# Mutating a nanobody against a TIGR01244 family phosphatase

The nanobody covers a surface of a TIGR01244 family phosphatase formed by strands near the N-terminus, a helix near the C-terminus and the loops around them.

Target sequence: MDVKPLDDRLSVMAQPTEEDLERLAQQGYRTVISNRPRGEEDAQPDPERLKTKAEALGMCWKEIPVKPREYSQQDIDAFARALDDAPSPVVGFCRTGMRVTHLWALSKAPHWPLSELQASAEAAGYDLGPLREDLARQQA

Starting nanobody: QLQLVESGGGLVQAGGSLRLSCTASGSVVRQGWFRQGPGKEREFVAYILVLYDATYYADSVKGRFTISRDNAKNTLYLQMNSLKSEDTAVYYCAAIVSPRSYDYVWGKGTRVTVSS

Backbone model:
């Protein structure tokens, strides 16, 4: 289980197992956000089982499903609201963590310099280069 | 309420080193450094997420600058090595007090001048 902080409230990871959810709860995470659409792959862990497990462990479960590189303003705003409202610390996931990191950066772009966002994403192992125009547009 | 007191700025020759300090008057969840060079916008330099002891750097300073924090003294440091003329700027300490806050509290800044 490889969990990387993006900021003081949000960490990112790849698709968790049910056992990973137990470890996240033990580590003090209060909210799990999935950016992964249900049924995306045949081998995908059952999202309903993960939801039930997370809630049984006392964590909040939220879903904001997006396809890679297809982030509407509604998705960005929903992600921003979830970060503001959810009990922290928060962990977000998709298949690899890329979509979480992208939505996070887009949601923070109005408030933080792009170089800061790039530094956090890079440290977590993700590239914001493909989103530079979109990030700049969020700052306009 | 939160106060940030920077020190350690000055004049230094290219290739030289300088260490900046910033003492916070209270608890913070993030503390870092930004800078503003002549005719430029303020830019991110480095920060620490205090809870995770996680450090982040702008590409322009990676490998040359090291950010660290003395938690007992509530003091943030920036060790700047291999300084270049483009590092000339006013360096601002900044901090976030609460996990739900997006707003930095800013210090007054300390000037660093790198001469050729």
């Amino acid at each position: 289980m490889d969990v990387k902080p993006l900021d003081d409230r949000l960490s990112v990871m790849a698709q968790p197992t049910e056992e990973d959810l137990e470890r996240l709860a033990q580590q003090g995470y209060r909210t799990v956000i999935s950016n992964r659409p249900r049924g995306e792959e045949d081998a995908q862990p059952d999202p309903e089982r993960l939801k039930t497990k997370a809630e049984a462990l006392g964590m909040c479960w939220k879903e904001i499903p997006v396809k890679p590189r297809e982030y509407s303003q509604q998705d960005i705003d929903a992600f921003a609201r979830a970060l503001d409202d959810a009990p922290s610390p928060v962990v977000g996931f998709c298949r690899t963590g890329m979509r979480v990191t992208h939505l996070w950066a887009l949601s923070k772009a109005p408030h933080w310099p792009l170089s800061e966002l790039q530094a956090s994403a890079e440290a977590a192992g993700y590239d914001l280069g493909p989103l530079r125009e979109d990030l700049a547009r969020q700052q306009a | 309420q939160l106060q940030l007191v920077e020190s350690g700025g000055g004049l230094v020759q290219a290739g030289g080193s300088l260490r900046l300090s910033c003492t916070a008057s209270g608890s913070v969840v993030r503390q870092g450094w930004f800078r503003q060079g002549p005719g430029k916008e303020r830019e991110f330099v480095a920060y620490i997420l205090v809870l995770y002891d996680a450090t982040y750097y702008a590409d322009s300073v990676k490998g040359r600058f090291t950010i660290s924090r003395d938690n007992a003294k509530n003091t943030l440091y920036l060790q700047m090595n291999s300084l270049k003329s483009e590092d000339t700027a006013v360096y601002y300490c900044a901090a976030i007090v609460s996990p739900r806050s997006y707003d930095y509290v800013w210090g007054k800044g300390t000037r660093v001048t790198v001469s050729s």

All structures and changes in binding described here come from computation, not measurement. Numbering is sequential along each chain and follows no antibody scheme. Each candidate is made from, and compared with, the best design so far, called the incumbent. The first incumbent is the starting nanobody, which the calculation cannot place reliably on the target.

## Y52F

What happens when Y52F removes a hydroxyl from the binder's CDR2 loop?

Result: Predicted affinity rises greatly, and the candidate becomes the incumbent. The nanobody now takes a defined position, with F52 against target P5. A plain ring probably suits this proline surface better than one carrying a polar group.

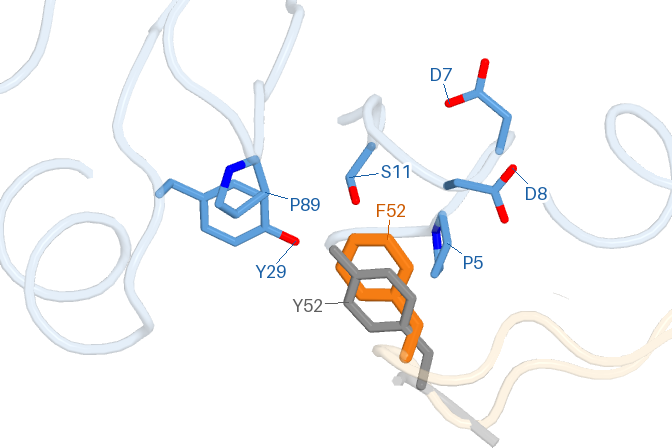
Y52F near target P5, D8, Y29 and P89, with the old side chain gray, the new one orange and target residues blue. Only one of the repeated predictions is pictured each time, with dashes for its possible hydrogen bonds; the text counts only contacts that most of the models share.

## L51R

How does L51R, which puts a positive charge in CDR2, fare?

Result: The candidate is predicted to bind more tightly, and L51R is carried forward with Y52F. Leucine only grazes target D8. Arginine hydrogen-bonds to the D8 backbone and to target S88 while resting on P89, so its reach and hydrogen-bond donors seem to suit these loops.

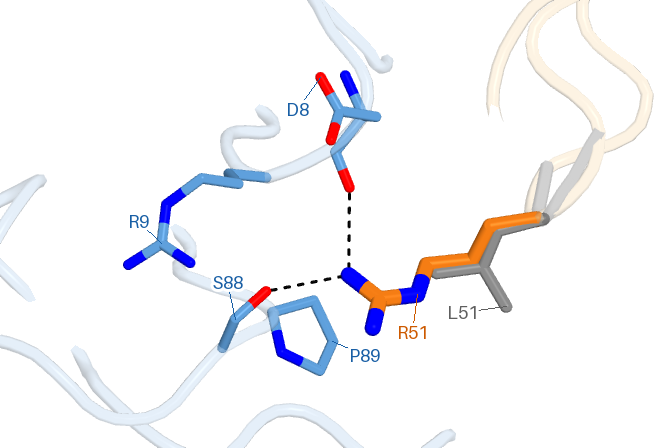
L51R beside target D8, R9, S88 and P89.

## R30N

What does the shorter, neutral side chain of R30N do in CDR1?

Result: Predicted binding is far weaker. In the incumbent, R30 lies against target W112 and forms a salt bridge with E116. With asparagine there is no dependable placement, plausibly because it has neither the length nor the charge for that role.

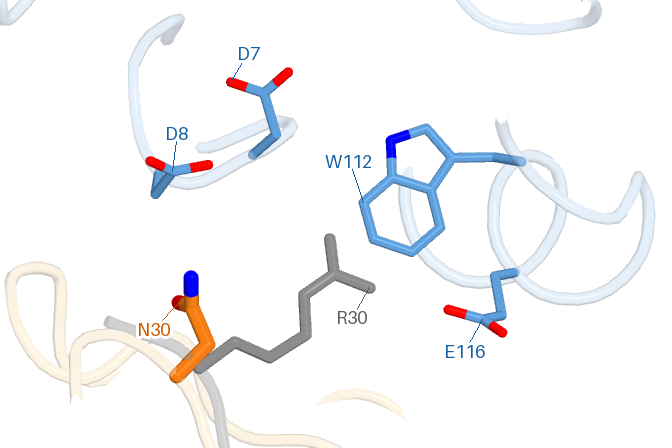
R30N laid onto the earlier design's pose, near target D7, D8, W112 and E116.

## V29T/D103E/Y104H

How does V29T/D103E/Y104H, spanning CDR1 and CDR3, compare?

Result: It is strongly disfavored by the calculation. Binder T29 hydrogen-bonds to target D8, where valine simply packs, and position 103 stays unengaged. Y104 leans on target W112 and hydrogen-bonds to E116, whereas H104 only brushes E116. Binder F52, A54 and I96 also lose contacts, and no single mutation can be blamed.

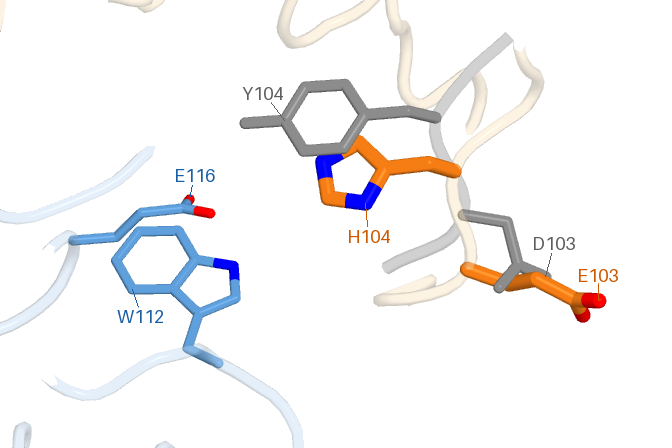
Y104H and D103E with target W112 and E116.

## F52L

What follows when F52L trades an aromatic ring for a branched side chain?

Result: The modelled interaction gets much weaker. F52 spans target P5, D8 and Y29, but leucine reaches only P5, and neighboring binder R51 loses its hydrogen bond to target S88. The ring's breadth appears to matter as well as its hydrophobicity.

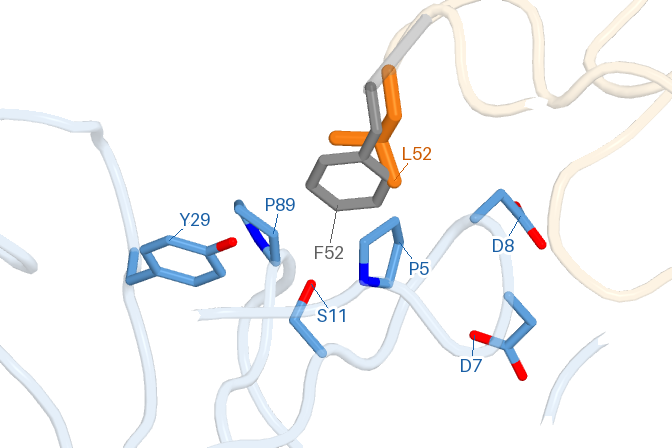
F52L among target P5, D8, Y29 and P89.

## V97T

What is the effect of V97T, a polar replacement of similar size in CDR3?

Result: Predicted affinity is essentially unchanged, and the incumbent stays. Neither side chain keeps a lasting contact with the target. Binder Y102 stops packing against target K108 at no evident cost.

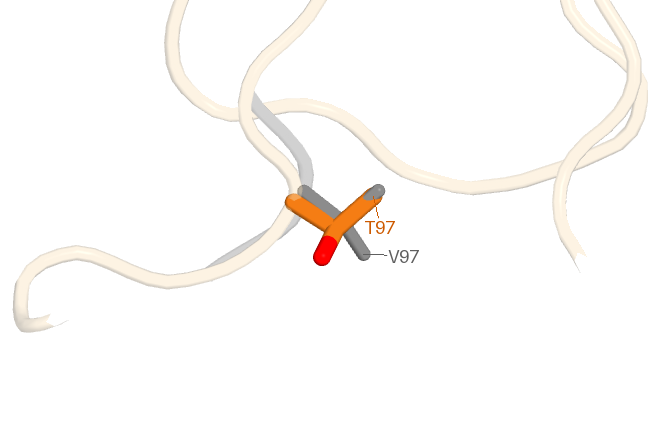
V97T, with no target residue close enough to be drawn.

## R51S/Y56L/Y102D

Where does R51S/Y56L/Y102D, which shrinks side chains in CDR2 and CDR3, leave the design?

Result: It is predicted to bind far more weakly. S51 gives up all of arginine's contacts, and L56 retains only target S120 from tyrosine's wider footprint. D102 forms a salt bridge with target K108 and a hydrogen bond with W112, but leaves H111. Even with a new salt bridge from binder R30 to target D8, the gains apparently cannot offset the combined losses.

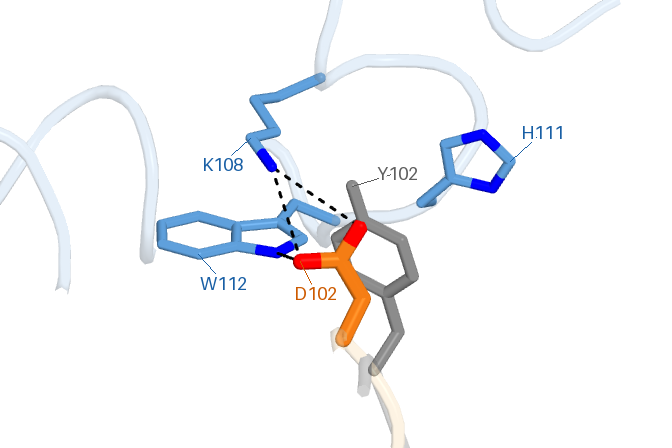
Y102D facing target K108, H111 and W112.

## Y102W

How does the calculation treat Y102W, a larger aromatic in CDR3?

Result: The mutation is disfavored. Y102 lies against target K108, H111 and W112 and hydrogen-bonds to K108. Tryptophan keeps H111 and W112 but loses K108, while binder F52 parts from target Y29. Extra ring area seems a poor exchange for tyrosine's shape and hydroxyl.

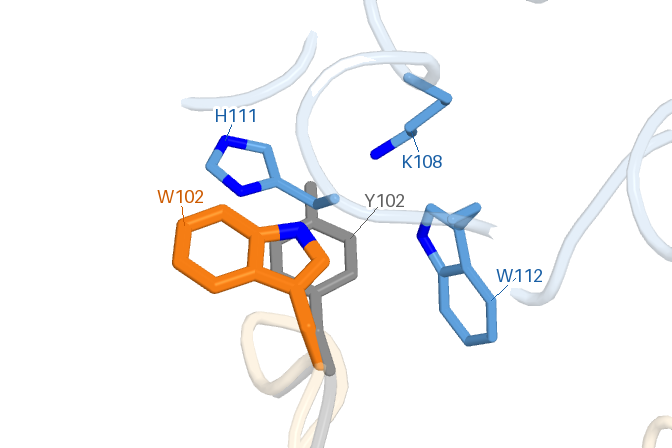
Y102W beside target K108, H111 and W112.

## A54L/S101F/Y102T

What comes of A54L/S101F/Y102T, which redistributes bulk across CDR2 and CDR3?

Result: Predicted affinity falls sharply. In the incumbent, A54 sits on target P5, S101 skims target W112, and Y102 covers target K108, H111 and W112. The candidate has no trustworthy bound arrangement, so contacts cannot show which mutation is responsible.

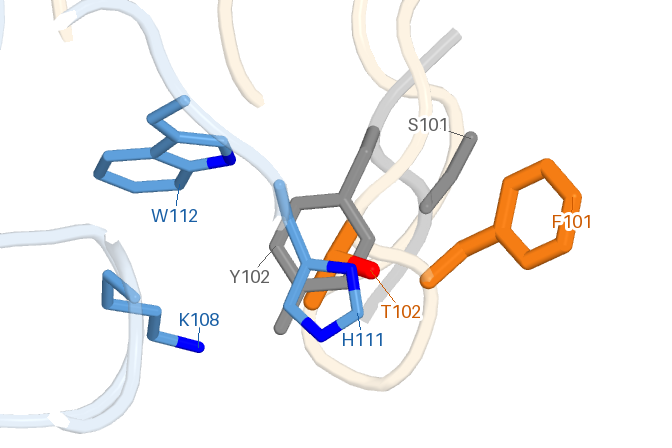
Y102T and S101F near target K108, H111 and W112.

## Y102S

What if Y102S keeps a hydroxyl but drops the ring?

Result: Predicted binding is weaker. Serine still meets target W112 but loses H111 and K108, including the hydrogen bond. The ring probably both supplies packing surface and holds the hydroxyl out far enough to find a partner.

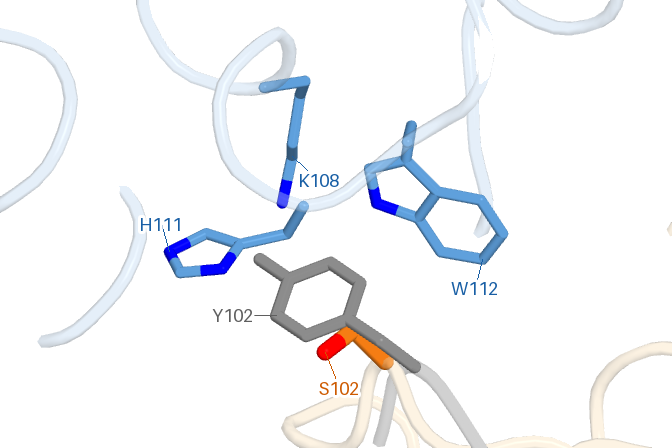
Y102S with target K108, H111 and W112.

## Y47D

How does Y47D, in the framework just before CDR2, affect the design?

Result: The calculation heavily disfavors it. Y47 rests against target E116 and hydrogen-bonds to S120 on the helix. With aspartate the nanobody cannot be positioned reliably, perhaps because the ring is gone and a negative charge would approach E116.

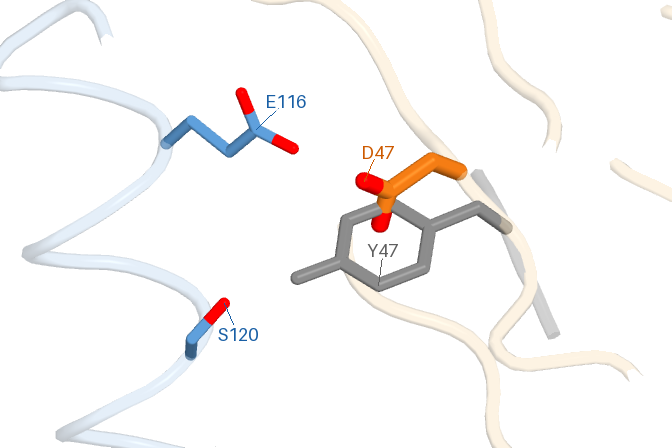
Y47D next to target E116 and S120.

## P99H

What happens when P99H replaces the proline in CDR3?

Result: The modelled interaction is about as strong as before, and the mutation is not kept. Proline lightly touches target D8 and R9, whereas histidine lies against R9 and hydrogen-bonds to it. Binder R100 also moves clear of R9's like charge. These contacts do not explain the lack of a gain.

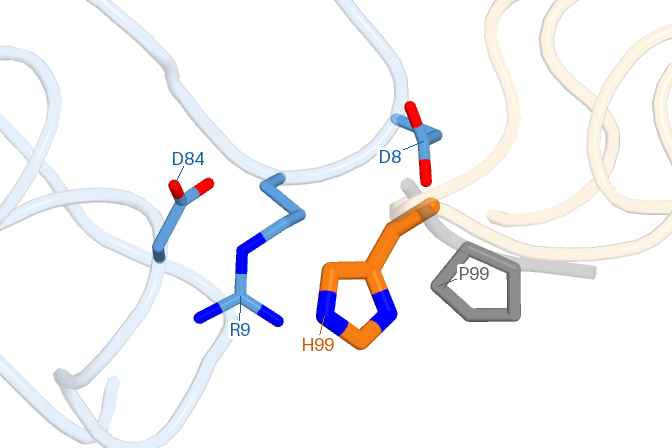
P99H near target D8, R9 and D84.

## A54Y

How does A54Y, which adds a ring to CDR2, turn out?

Result: Predicted affinity drops steeply. Alanine and tyrosine both contact target P5, and binder R30 even gains a salt bridge to target D8, so the contacts leave the loss unexplained. One possibility is that there is little room here for more than a methyl group.

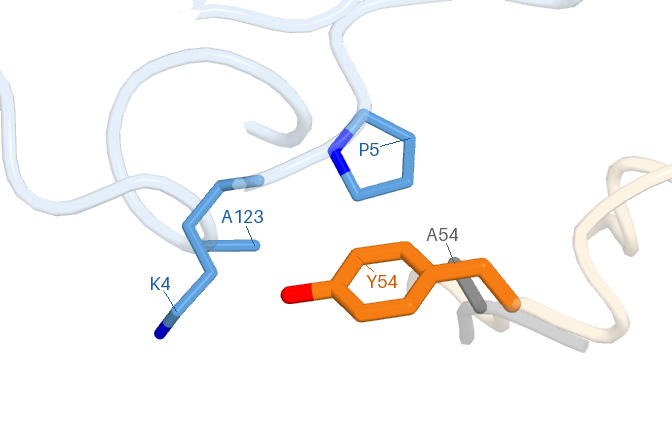
A54Y beside target K4, P5 and A123.

## Y56L

What does Y56L do by itself?

Result: Predicted binding holds about level, and the incumbent remains. Leucine keeps target A119 and S120 but loses A123 and the hydrogen bond to the P5 backbone. Binder Y47 and R51 also lose hydrogen bonds, perhaps offset by a salt bridge from binder R30 to target D8. Y56L alone thus does not account for the outcome of R51S/Y56L/Y102D.

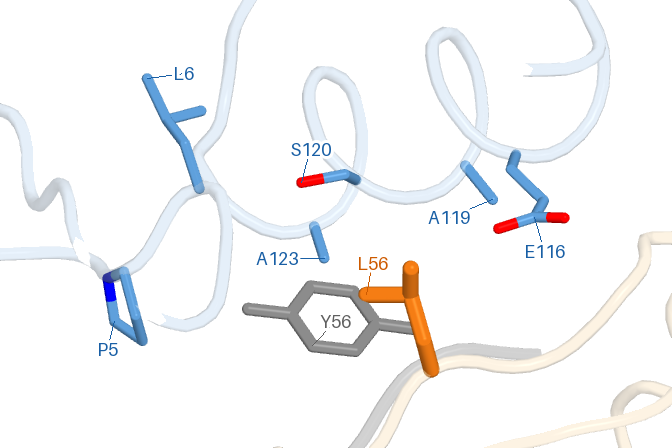
Y56L among target P5, A119, S120 and A123.

## R51L/F52Y/D53G

How does R51L/F52Y/D53G, which restores two starting residues and adds a glycine, compare?

Result: The candidate is predicted to bind much more weakly. L51 lets go of target D8, S88 and P89, and Y52 keeps only target P5. Position 53 has no stable partner either way. The reversions are the likely cause, given the earlier single mutations at those positions.

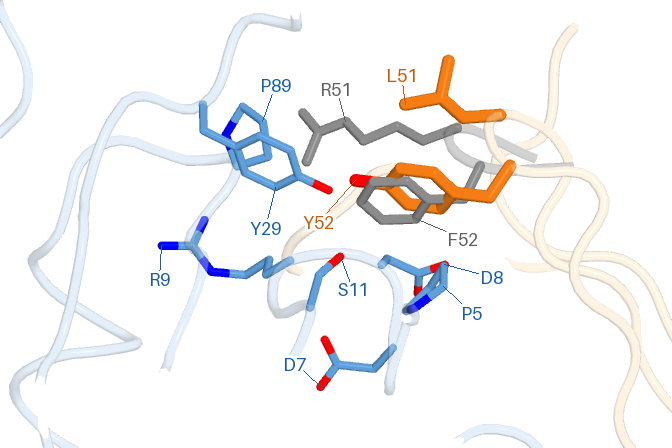
F52Y and R51L near target P5, D8, Y29 and P89.

## Y104N

What is the outcome of Y104N, near the end of CDR3?

Result: The modelled interaction gets weaker. Asparagine replaces neither tyrosine's packing with target W112 nor its hydrogen bond to E116. Binder A54 also slips off target P5, so part of the cost may lie elsewhere in the interface.

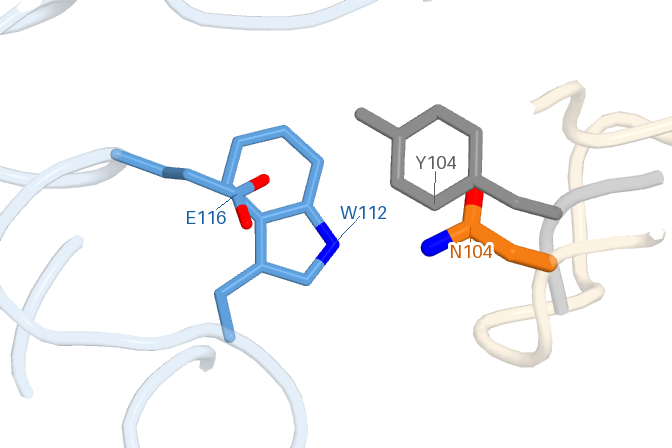
Y104N with target W112 and E116.

## A54I

How does the branched hydrophobic side chain of A54I fare?

Result: Predicted binding is much weaker. Alanine fits against target P5, but isoleucine yields no reliable complex. Together with A54Y and the candidate containing A54L, this suggests a size limit.

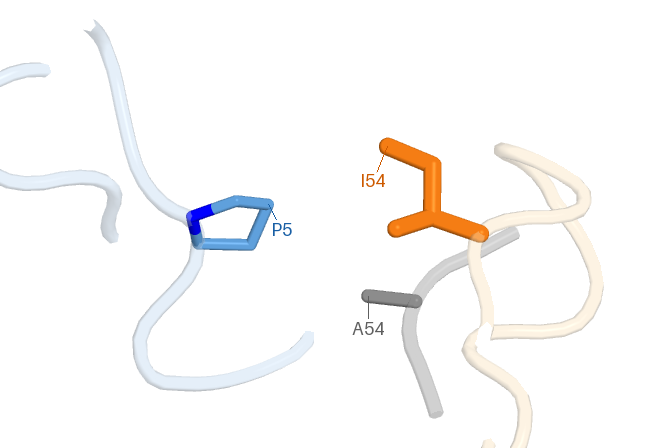
A54I beside target P5.

## V29T/D53G/Y104H

What does V29T/D53G/Y104H, with a mutation in each CDR, do?

Result: Predicted affinity rises, and the candidate becomes the incumbent. T29 rests on target D8 as valine does, position 53 remains out of contact, and H104 gives up tyrosine's hold on target W112 and E116. Binder Y102 trades its hydrogen bond to target K108 for one to E116 and now also lies against P113 and E116. Binder R30 and I96 leave target W112.

The strongly disfavored V29T/D103E/Y104H shares two of these mutations, so the difference lies in adding D53G, omitting D103E, or both. Glycine may let CDR2 settle more easily, but no candidate isolates that effect.

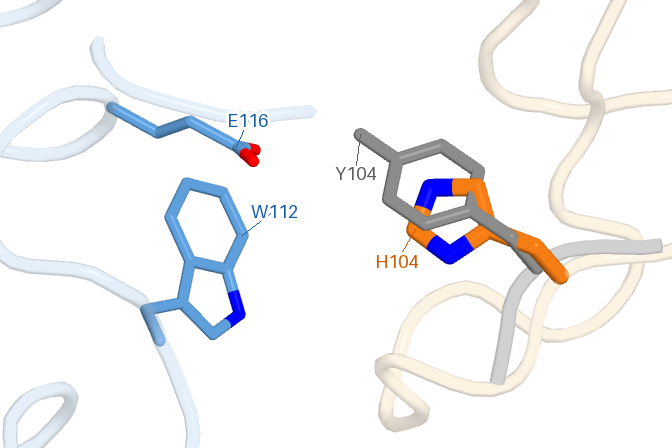
Y104H near target W112 and E116.

## The overall best design

The best design is V29T/L51R/Y52F/D53G/Y104H. It is predicted to bind far more tightly than the starting nanobody, and its interface is modelled with confidence.

Final sequence: QLQLVESGGGLVQAGGSLRLSCTASGSVTRQGWFRQGPGKEREFVAYILVRFGATYYADSVKGRFTISRDNAKNTLYLQMNSLKSEDTAVYYCAAIVSPRSYDHVWGKGTRVTVSS

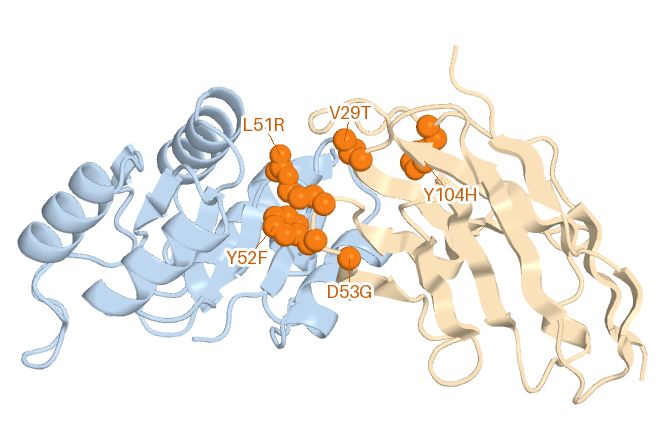
The whole final complex, with the target pale blue, the binder pale orange and side chains that differ from the start as orange spheres.

## What this target wants from a binder

The predictions favor a closely fitted CDR2. Binder position 52 does best with phenylalanine, spread across target P5, D8, Y29 and P89. Position 51 benefits from arginine's long reach to the target's D8 backbone and S88, and position 54 from a small alanine against target P5.

Around the target helix, the calculation prefers binder R30 for a salt bridge to E116, binder Y47 for a hydrogen bond to S120, and binder Y102, whose ring covers target W112, P113 and E116. Binder positions 56, 97 and 99 tolerate the replacements tried. Position 104 depends on context: asparagine alone is disfavored, while histidine appears in both a favored and a disfavored combination.

The predictions argue against bulk at binder position 54, tyrosine or leucine at 52, asparagine at 30, aspartate at 47, and either shrinking or enlarging Y102. They also caution that a new hydrogen bond or salt bridge need not raise predicted affinity, since the fit of the whole interface counts.